Side-chain substitutions in a minibinder against a Myb-like domain

The site on the Myb-like domain-containing protein of Pleurodeles waltl posed a mixed chemical problem. Its helices presented aliphatic and aromatic side chains among glutamates, glutamines, threonines and a lysine, so a binder had to cover nonpolar surface while accommodating polar and charged neighbours. Every structure and outcome described here was computed, and none was measured.

Target sequence: MATVSGERAPAFTAEELEKLVDGVLRQYMLLYGPPDKQVSAHQKKGIWRAIAKEVQTLGVYHRQSTHCRKRWENLQRWTKKTAEAQLGLAS

Starting binder sequence: FPAGEKLTRSERLALTVDLVILHTIALAIEKLLRDPKVSEERKDELRDSLAYAREQMDEIREILRSGR

Predicted complex (target, then binder):
Amino acid sequence: MATVSGERAPAFTAEELEKLVDGVLRQYMLLYGPPDKQVSAHQKKGIWRAIAKEVQTLGVYHRQSTHCRKRWENLQRWTKKTAEAQLGLAS
Amino acid sequence: FPAGEKLTRSERLALTVDLVILHTIALAIEKLLRDPKVSEERKDELRDSLAYAREQMDEIREILRSGR
């Protein structure tokens, strides 16, 4: 209902990103940890829905869980390059 | 005096990005601590670095919480 058009959703605000990051980091091992620490794909979808719900409490935009996951993946990709450079892990 | 100053959006964004970077560094250190090829002397240094990274993450979380 909230995202009824094919129009691009607005960019995440700083407040939305903060809430997103907090949610992901709290559940990081279940989403991205070693195989024996991760939950099932079904359970991961539930985690992403809960994260999206927390972001939605800000009342800025109705962020779908898939959009929250994609936004996190983009952020992680960008920051991972910085972290690897700081640790000397880039070859 | 104020019970806490609000952070600007730019400051909040920078702290949020730093939090993710520190988290990634901590994960990389944890991986090295599990590597049997890494000497115990180096693991001691890595444990200190991990504790520092975690302390910085905790401080950033508190700043973000209190500076709303």

The 68-residue minibinder met the target mainly through its first helix, with further contacts from the second helix and the C-terminus. Each variant carried a single substitution and was compared with the reference, meaning the best design up to that point. The starting binder was the first reference.

1. T24H, in the first helix, was expected to enhance affinity greatly. Thr24 had rested against target Lys80 and Ala83, whereas histidine kept Lys80, left Ala83 and reached Gln76 and Thr79. The larger, polar ring probably suited this partly polar stretch of helix better than a short, branched side chain. The variant became the reference.

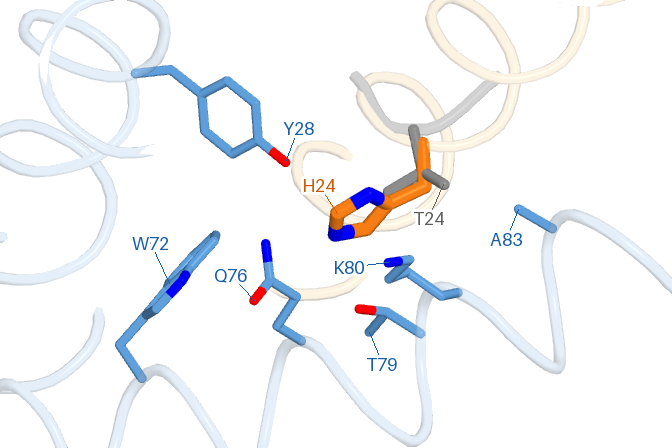
T24H is shown with the old side chain in gray, the new one in orange, and target Tyr28, Trp72, Gln76, Thr79, Lys80 and Ala83 in blue. These views use one predicted model apiece and draw its polar contacts as dashes; the discussion ignores those that don't recur across predictions.

2. At the neighbouring position, H23T was expected to reduce affinity sharply. His23 had lain against target Leu25 and Tyr28, but threonine reached only Tyr28. A new hydrogen bond from binder His24 to target Thr79 apparently could not compensate for the lost cover of the nonpolar leucine. His23 was retained.

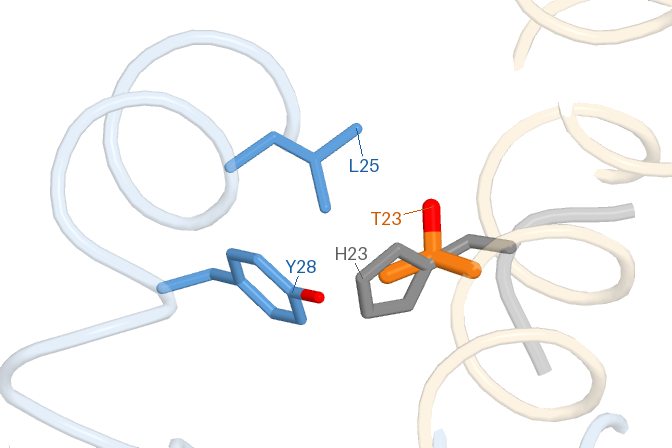
H23T is shown beside target Leu25 and Tyr28.

3. R61L, in the second helix, gave a large reduction in expected affinity. Arg61 had only grazed target Leu25, and the variant could not be placed reliably on the target. So slight a contact did not explain the size of the loss. The reference kept its arginine.

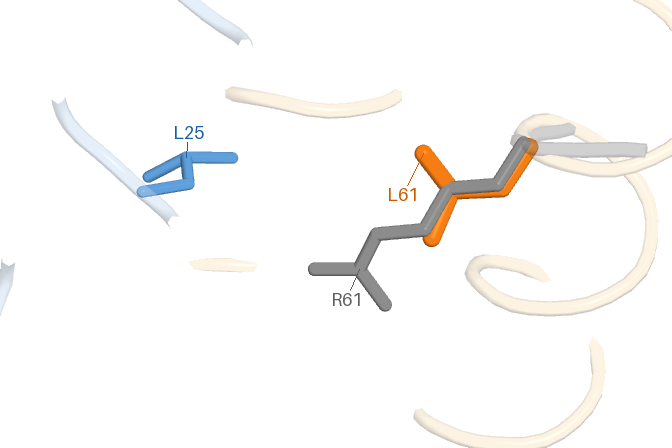
R61L is shown near target Leu25, with the variant superimposed on the earlier design's pose.

4. R9E, near the start of the first helix, was expected to enhance affinity. Arg9 had packed against target Glu15 and formed a salt bridge with it. Glutamate instead lay against target Ala14 and hydrogen-bonded to its backbone. Backbone amides at the beginning of a helix are good partners for a carboxylate, which may explain why this arrangement outranked a salt bridge. The reference now carried T24H+R9E.

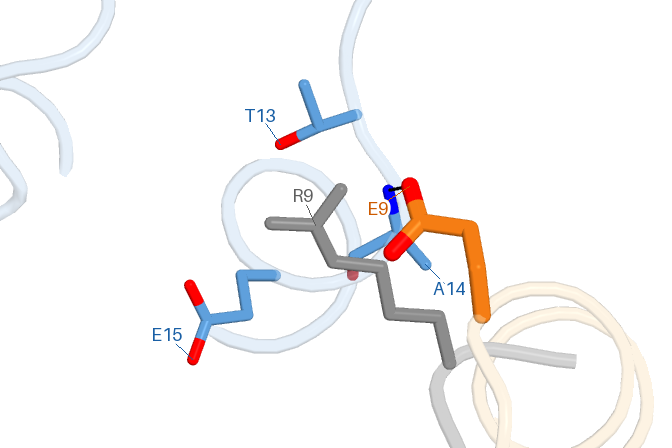
R9E is shown with target Thr13, Ala14 and Glu15.

5. A3L left expected affinity essentially unchanged. Neither alanine nor leucine made a persistent target contact from this position in the binder's N-terminal loop, so the added nonpolar surface presumably had nothing to cover. The substitution was not kept.

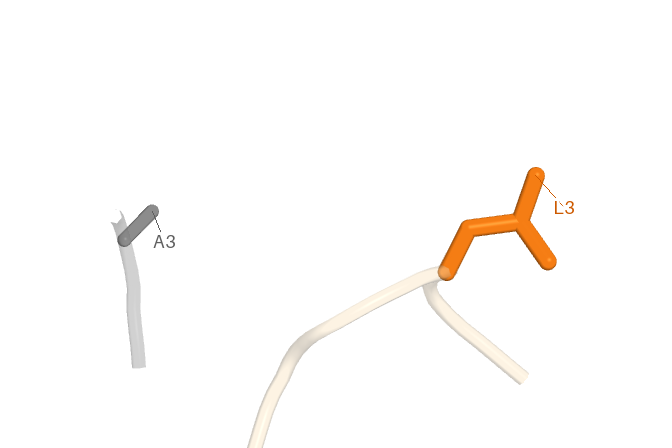
A3L is shown with the old binder superimposed on the new pose and no target residue near enough to draw.

6. No appreciable change in affinity was expected from L27Y, in the first helix. Tyrosine preserved the leucine's contact with target Tyr28 and added Met29, while binder His24 gained a hydrogen bond to target Thr79. The extra contacts brought no evident advantage, and Leu27 stayed.

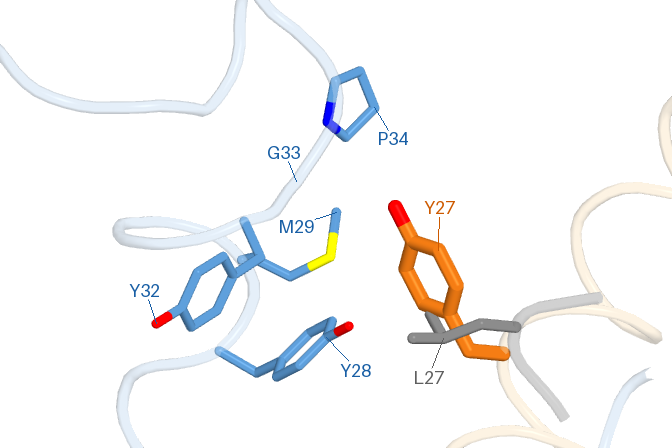
L27Y is shown with target Tyr28, Met29, Tyr32, Gly33 and Pro34.

7. The charge reversal R12E, in the first helix, was expected to reduce affinity. Arg12 had formed a salt bridge with target Glu18, whereas glutamate lay against target Ala14. Binder Arg68 also gained packing against target Glu15. The loss probably came from removing an ion pair and placing a negative charge near an acidic patch. Arg12 was retained.

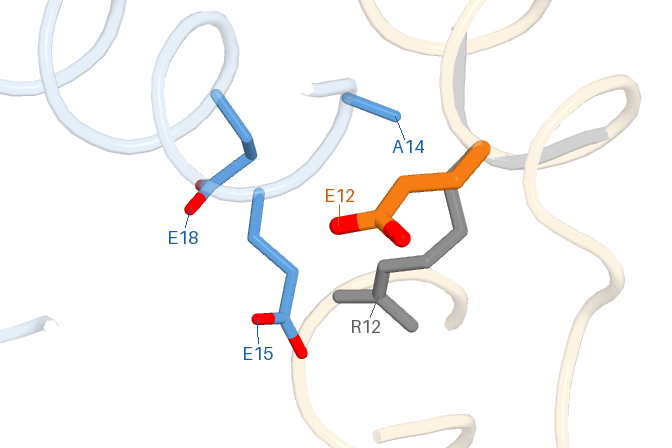
R12E is shown near target Ala14, Glu15 and Glu18.

8. T16K, also in the first helix, was expected to reduce affinity greatly. Thr16 had sat against target Val21. Lysine instead extended along target Glu18, Asp22 and Leu25, forming salt bridges with both acids. Elsewhere, binder Glu9, Arg12 and Leu13 gained packing against target Glu15, Glu18 and Leu17, respectively. However, Glu9 lost its hydrogen bond to the target backbone, binder Val20 left target Val21, and binder Leu64 left target Glu18. The long side chain seemed to have gained its ion pairs at the expense of the surrounding fit, and it was not adopted.

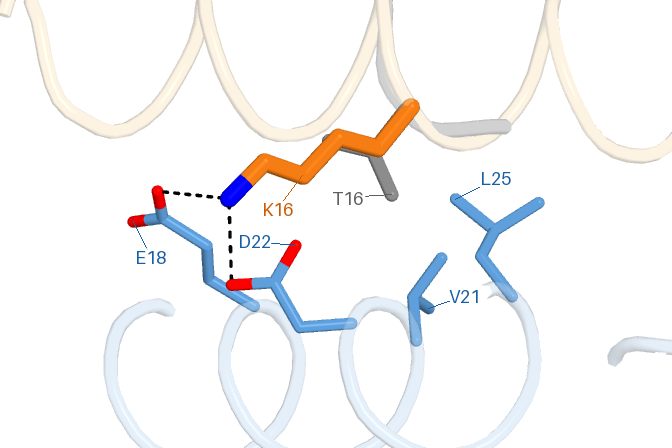
T16K is shown with target Glu18, Val21, Asp22 and Leu25, with the old binder overlaid on the new pose.

9. With L13E, expected affinity stayed about level. Leucine and glutamate alike only brushed target Ala14 and Leu17, suggesting that this first-helix position was exposed enough to tolerate a charge. The reference was unchanged.

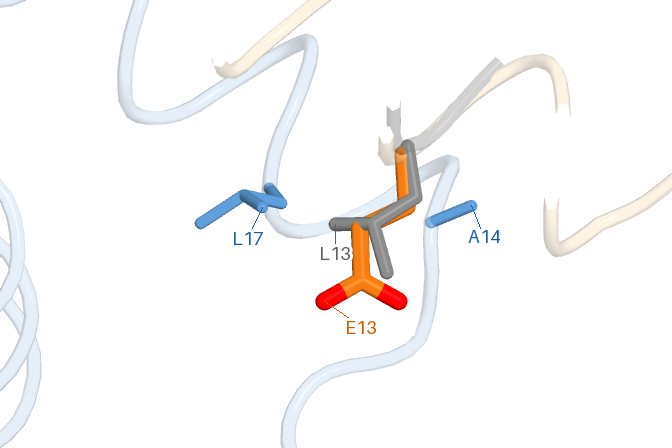
L13E is shown beside target Ala14 and Leu17.

10. I29W, late in the first helix, was expected neither to enhance nor to reduce affinity. Tryptophan lay against target Leu87, as isoleucine had, and its much larger surface found no additional partner. Ile29 remained.

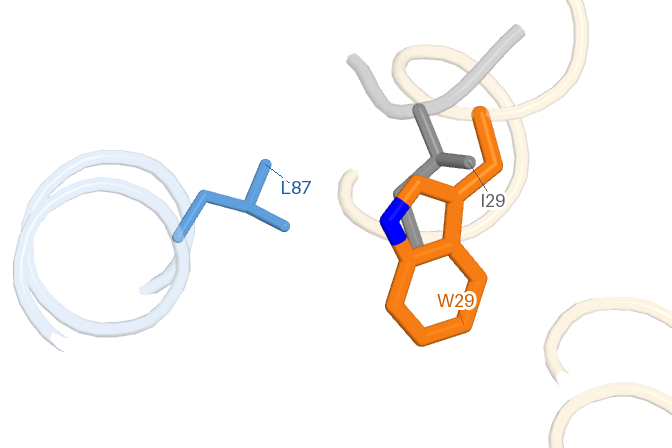
I29W is shown next to target Leu87.

11. A reduction in affinity was expected from L64Y, in the second helix. Both leucine and tyrosine packed against target Glu18, so the contacts alone did not account for the difference. The long phenolic side chain may have been harder to accommodate. Leu64 was kept.

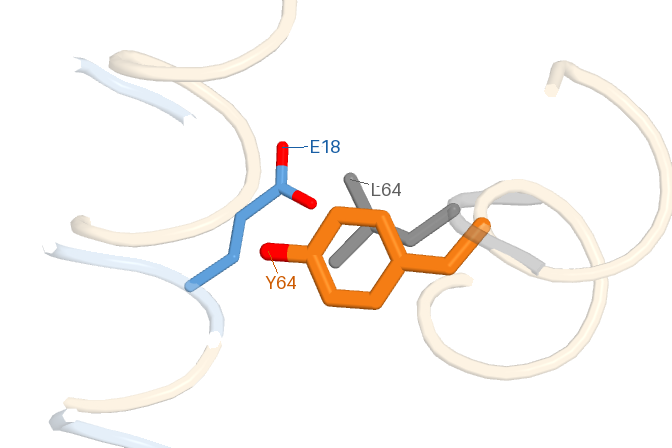
L64Y is shown next to target Glu18.

12. H24I was expected to reduce affinity severely. In the reference, His24 touched target Tyr28, Gln76, Thr79 and Lys80. Isoleucine held Thr79 and Lys80 and picked up Ala83, but missed Tyr28 and Gln76. Like the original threonine, it was a β-branched residue that ranked far below histidine, which suggested that the ring's shape and polarity mattered more than hydrophobic bulk. His24 stayed in place.

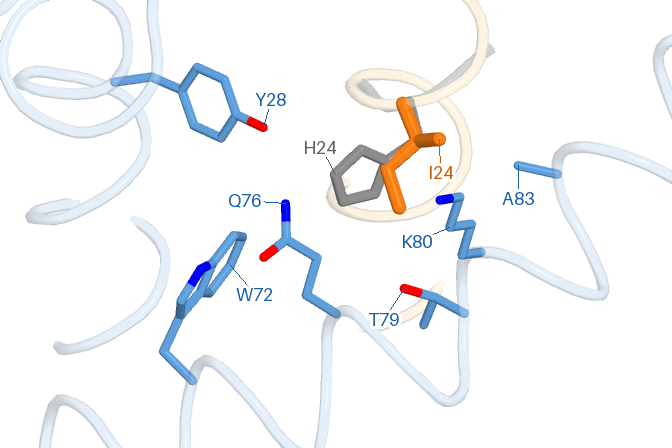
H24I is shown among target Tyr28, Trp72, Gln76, Thr79, Lys80 and Ala83.

13. L13F made little difference to expected affinity. Phenylalanine settled against target Leu17, where leucine had only skimmed Ala14 and Leu17. With aliphatic, acidic and aromatic residues ranking alike, binder position 13 appeared to contribute little, and leucine was retained.

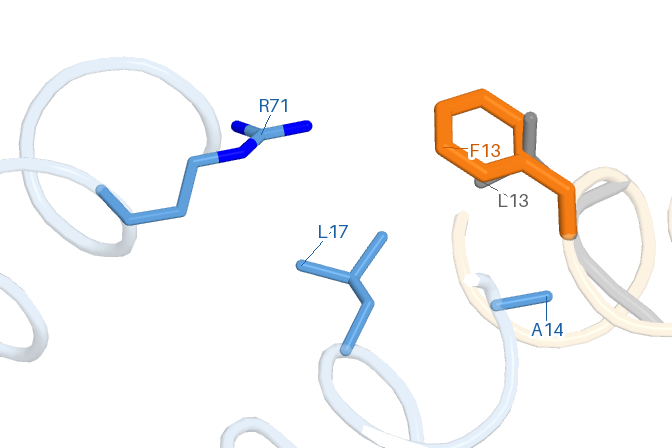
L13F is shown with target Ala14, Leu17 and Arg71.

14. I25V, in the first helix, was expected to preserve affinity. The shorter valine kept the isoleucine's contacts with target Ala83 and Leu87 but lost Gln86, implying that the glutamine contact was dispensable. The variant did not replace the reference.

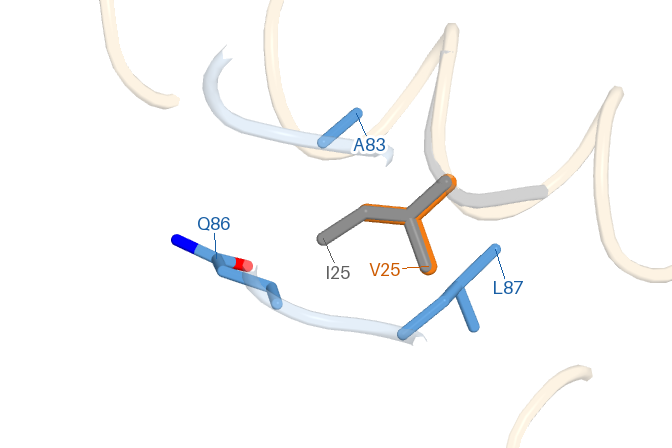
I25V is shown with target Ala83, Gln86 and Leu87.

15. For L64H, expected affinity was similar to that of the reference. Histidine lay against target Glu18, as leucine and tyrosine had. A ring was therefore tolerated here, and the loss with tyrosine perhaps reflected its greater size. Leu64 again remained.

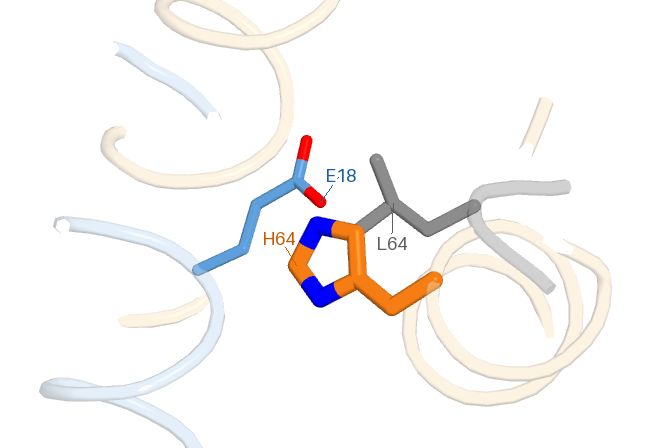
L64H is shown beside target Glu18.

16. A28L, in the first helix, had no clear effect on expected affinity. Binder Ala28 had scarcely reached target Leu87, while leucine packed against Ala83, Glu84, Leu87 and Leu89. The contacts did not reveal why the broader coverage brought no benefit. The substitution was not carried forward.

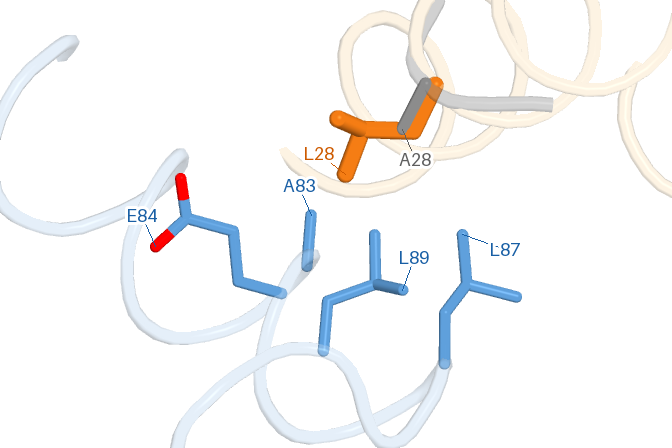
A28L is shown with target Ala83, Glu84, Leu87 and Leu89.

17. I21T was expected to leave affinity about the same. From the middle of the first helix, threonine met target Thr79, Thr82 and Ala83, just as isoleucine had. Its methyl and hydroxyl groups plausibly suited a patch that was itself rich in threonine. The reference kept Ile21.

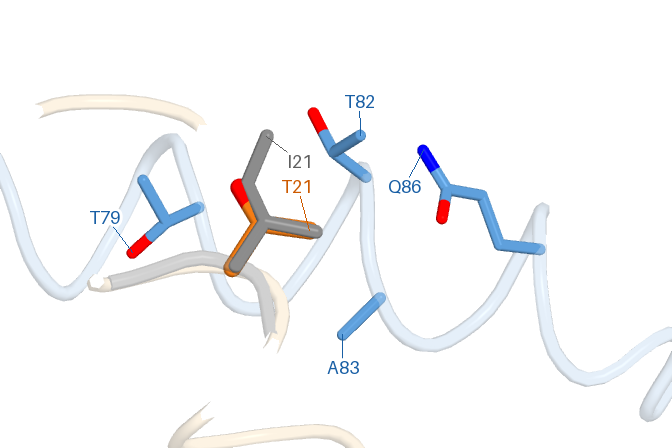
I21T is shown with target Thr79, Thr82, Ala83 and Gln86.

18. At the same position, I21D was expected to reduce affinity greatly. Aspartate retained target Thr79 but lost Thr82 and Ala83, although binder His24 gained a hydrogen bond to Thr79. Since neutral threonine had been tolerated, the likely causes were the lost packing and the cost of partly burying a carboxylate. The variant was set aside.

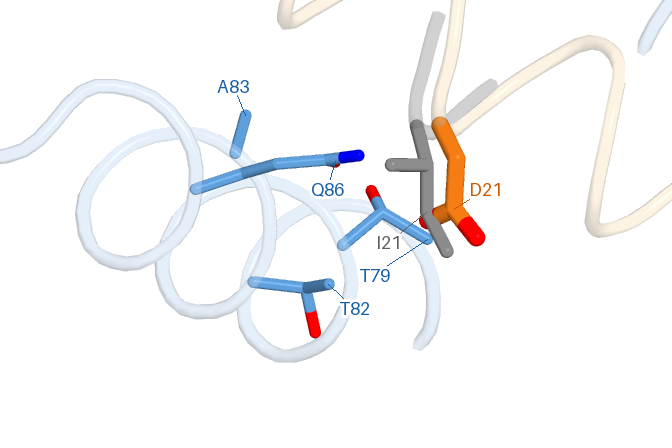
I21D is shown facing target Thr79, Thr82, Ala83 and Gln86.

19. A large reduction in affinity was expected from E9V. Glu9 had lain against target Ala14 and hydrogen-bonded to its backbone, while the valine variant yielded no dependable model of the complex. Both glutamate and arginine had made polar interactions from this position, and valine's inability to do so offered a tentative explanation. Glu9 was retained.

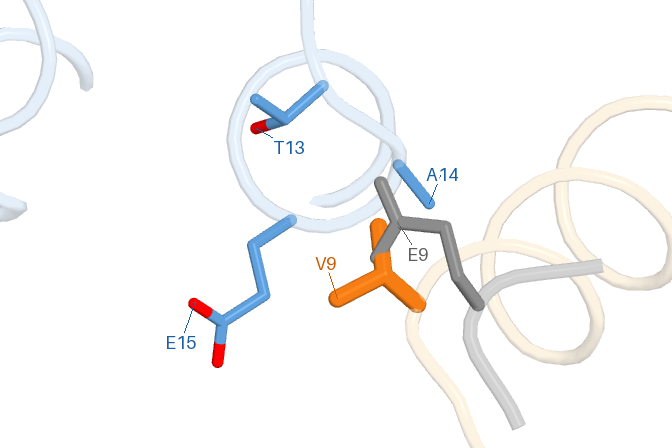
E9V is shown near target Thr13, Ala14 and Glu15, with the variant superimposed on the earlier design's pose.

The best design overall was T24H+R9E. Together, these substitutions were expected to enhance affinity greatly over the starting binder, and the interface was predicted with confidence.

Final binder sequence: FPAGEKLTESERLALTVDLVILHHIALAIEKLLRDPKVSEERKDELRDSLAYAREQMDEIREILRSGR

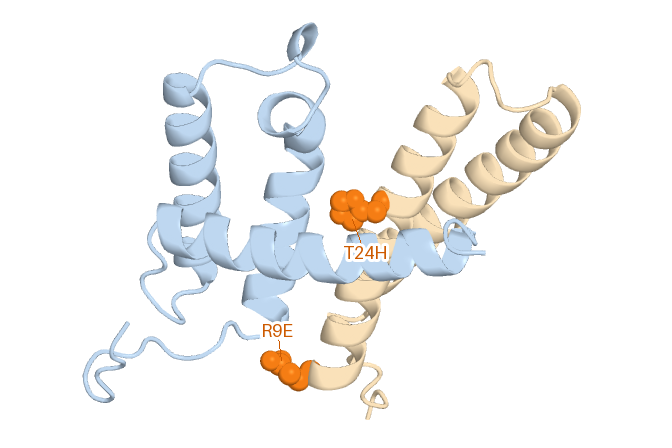
The whole final complex is shown with the target in pale blue, the binder in pale orange and the T24H+R9E side chains as orange spheres.

At the centre of the site, the predictions favored histidines at binder positions 23 and 24, the first against target Leu25 and Tyr28 and the second against Tyr28, Gln76, Thr79 and Lys80. They also favored a compact residue at position 16, facing target Val21, and an uncharged one at position 21, either isoleucine or threonine, facing target Thr79, Thr82 and Ala83. Binder Leu19 and Val20 added nonpolar packing but were never varied. At the acidic end of the site, the preferred arrangement was a glutamate at position 9 bonded to the backbone of target Ala14, an arginine at position 12 paired with target Glu18, and leucine or histidine at position 64. Binder Arg68, also unvaried, formed salt bridges with target Glu15 and Glu18, and binder Arg61 was preferred to leucine for reasons that remained unclear.

The predictions disfavored threonine at position 23, β-branched residues at 24, lysine at 16, acids at 12 or 21, valine at 9 and tyrosine at 64. Positions 3, 13, 25, 27, 28 and 29 tolerated the substitutions tried without benefiting from them. Overall, predicted affinity depended more on well-matched side chains at the sensitive positions than on additional contacts around them.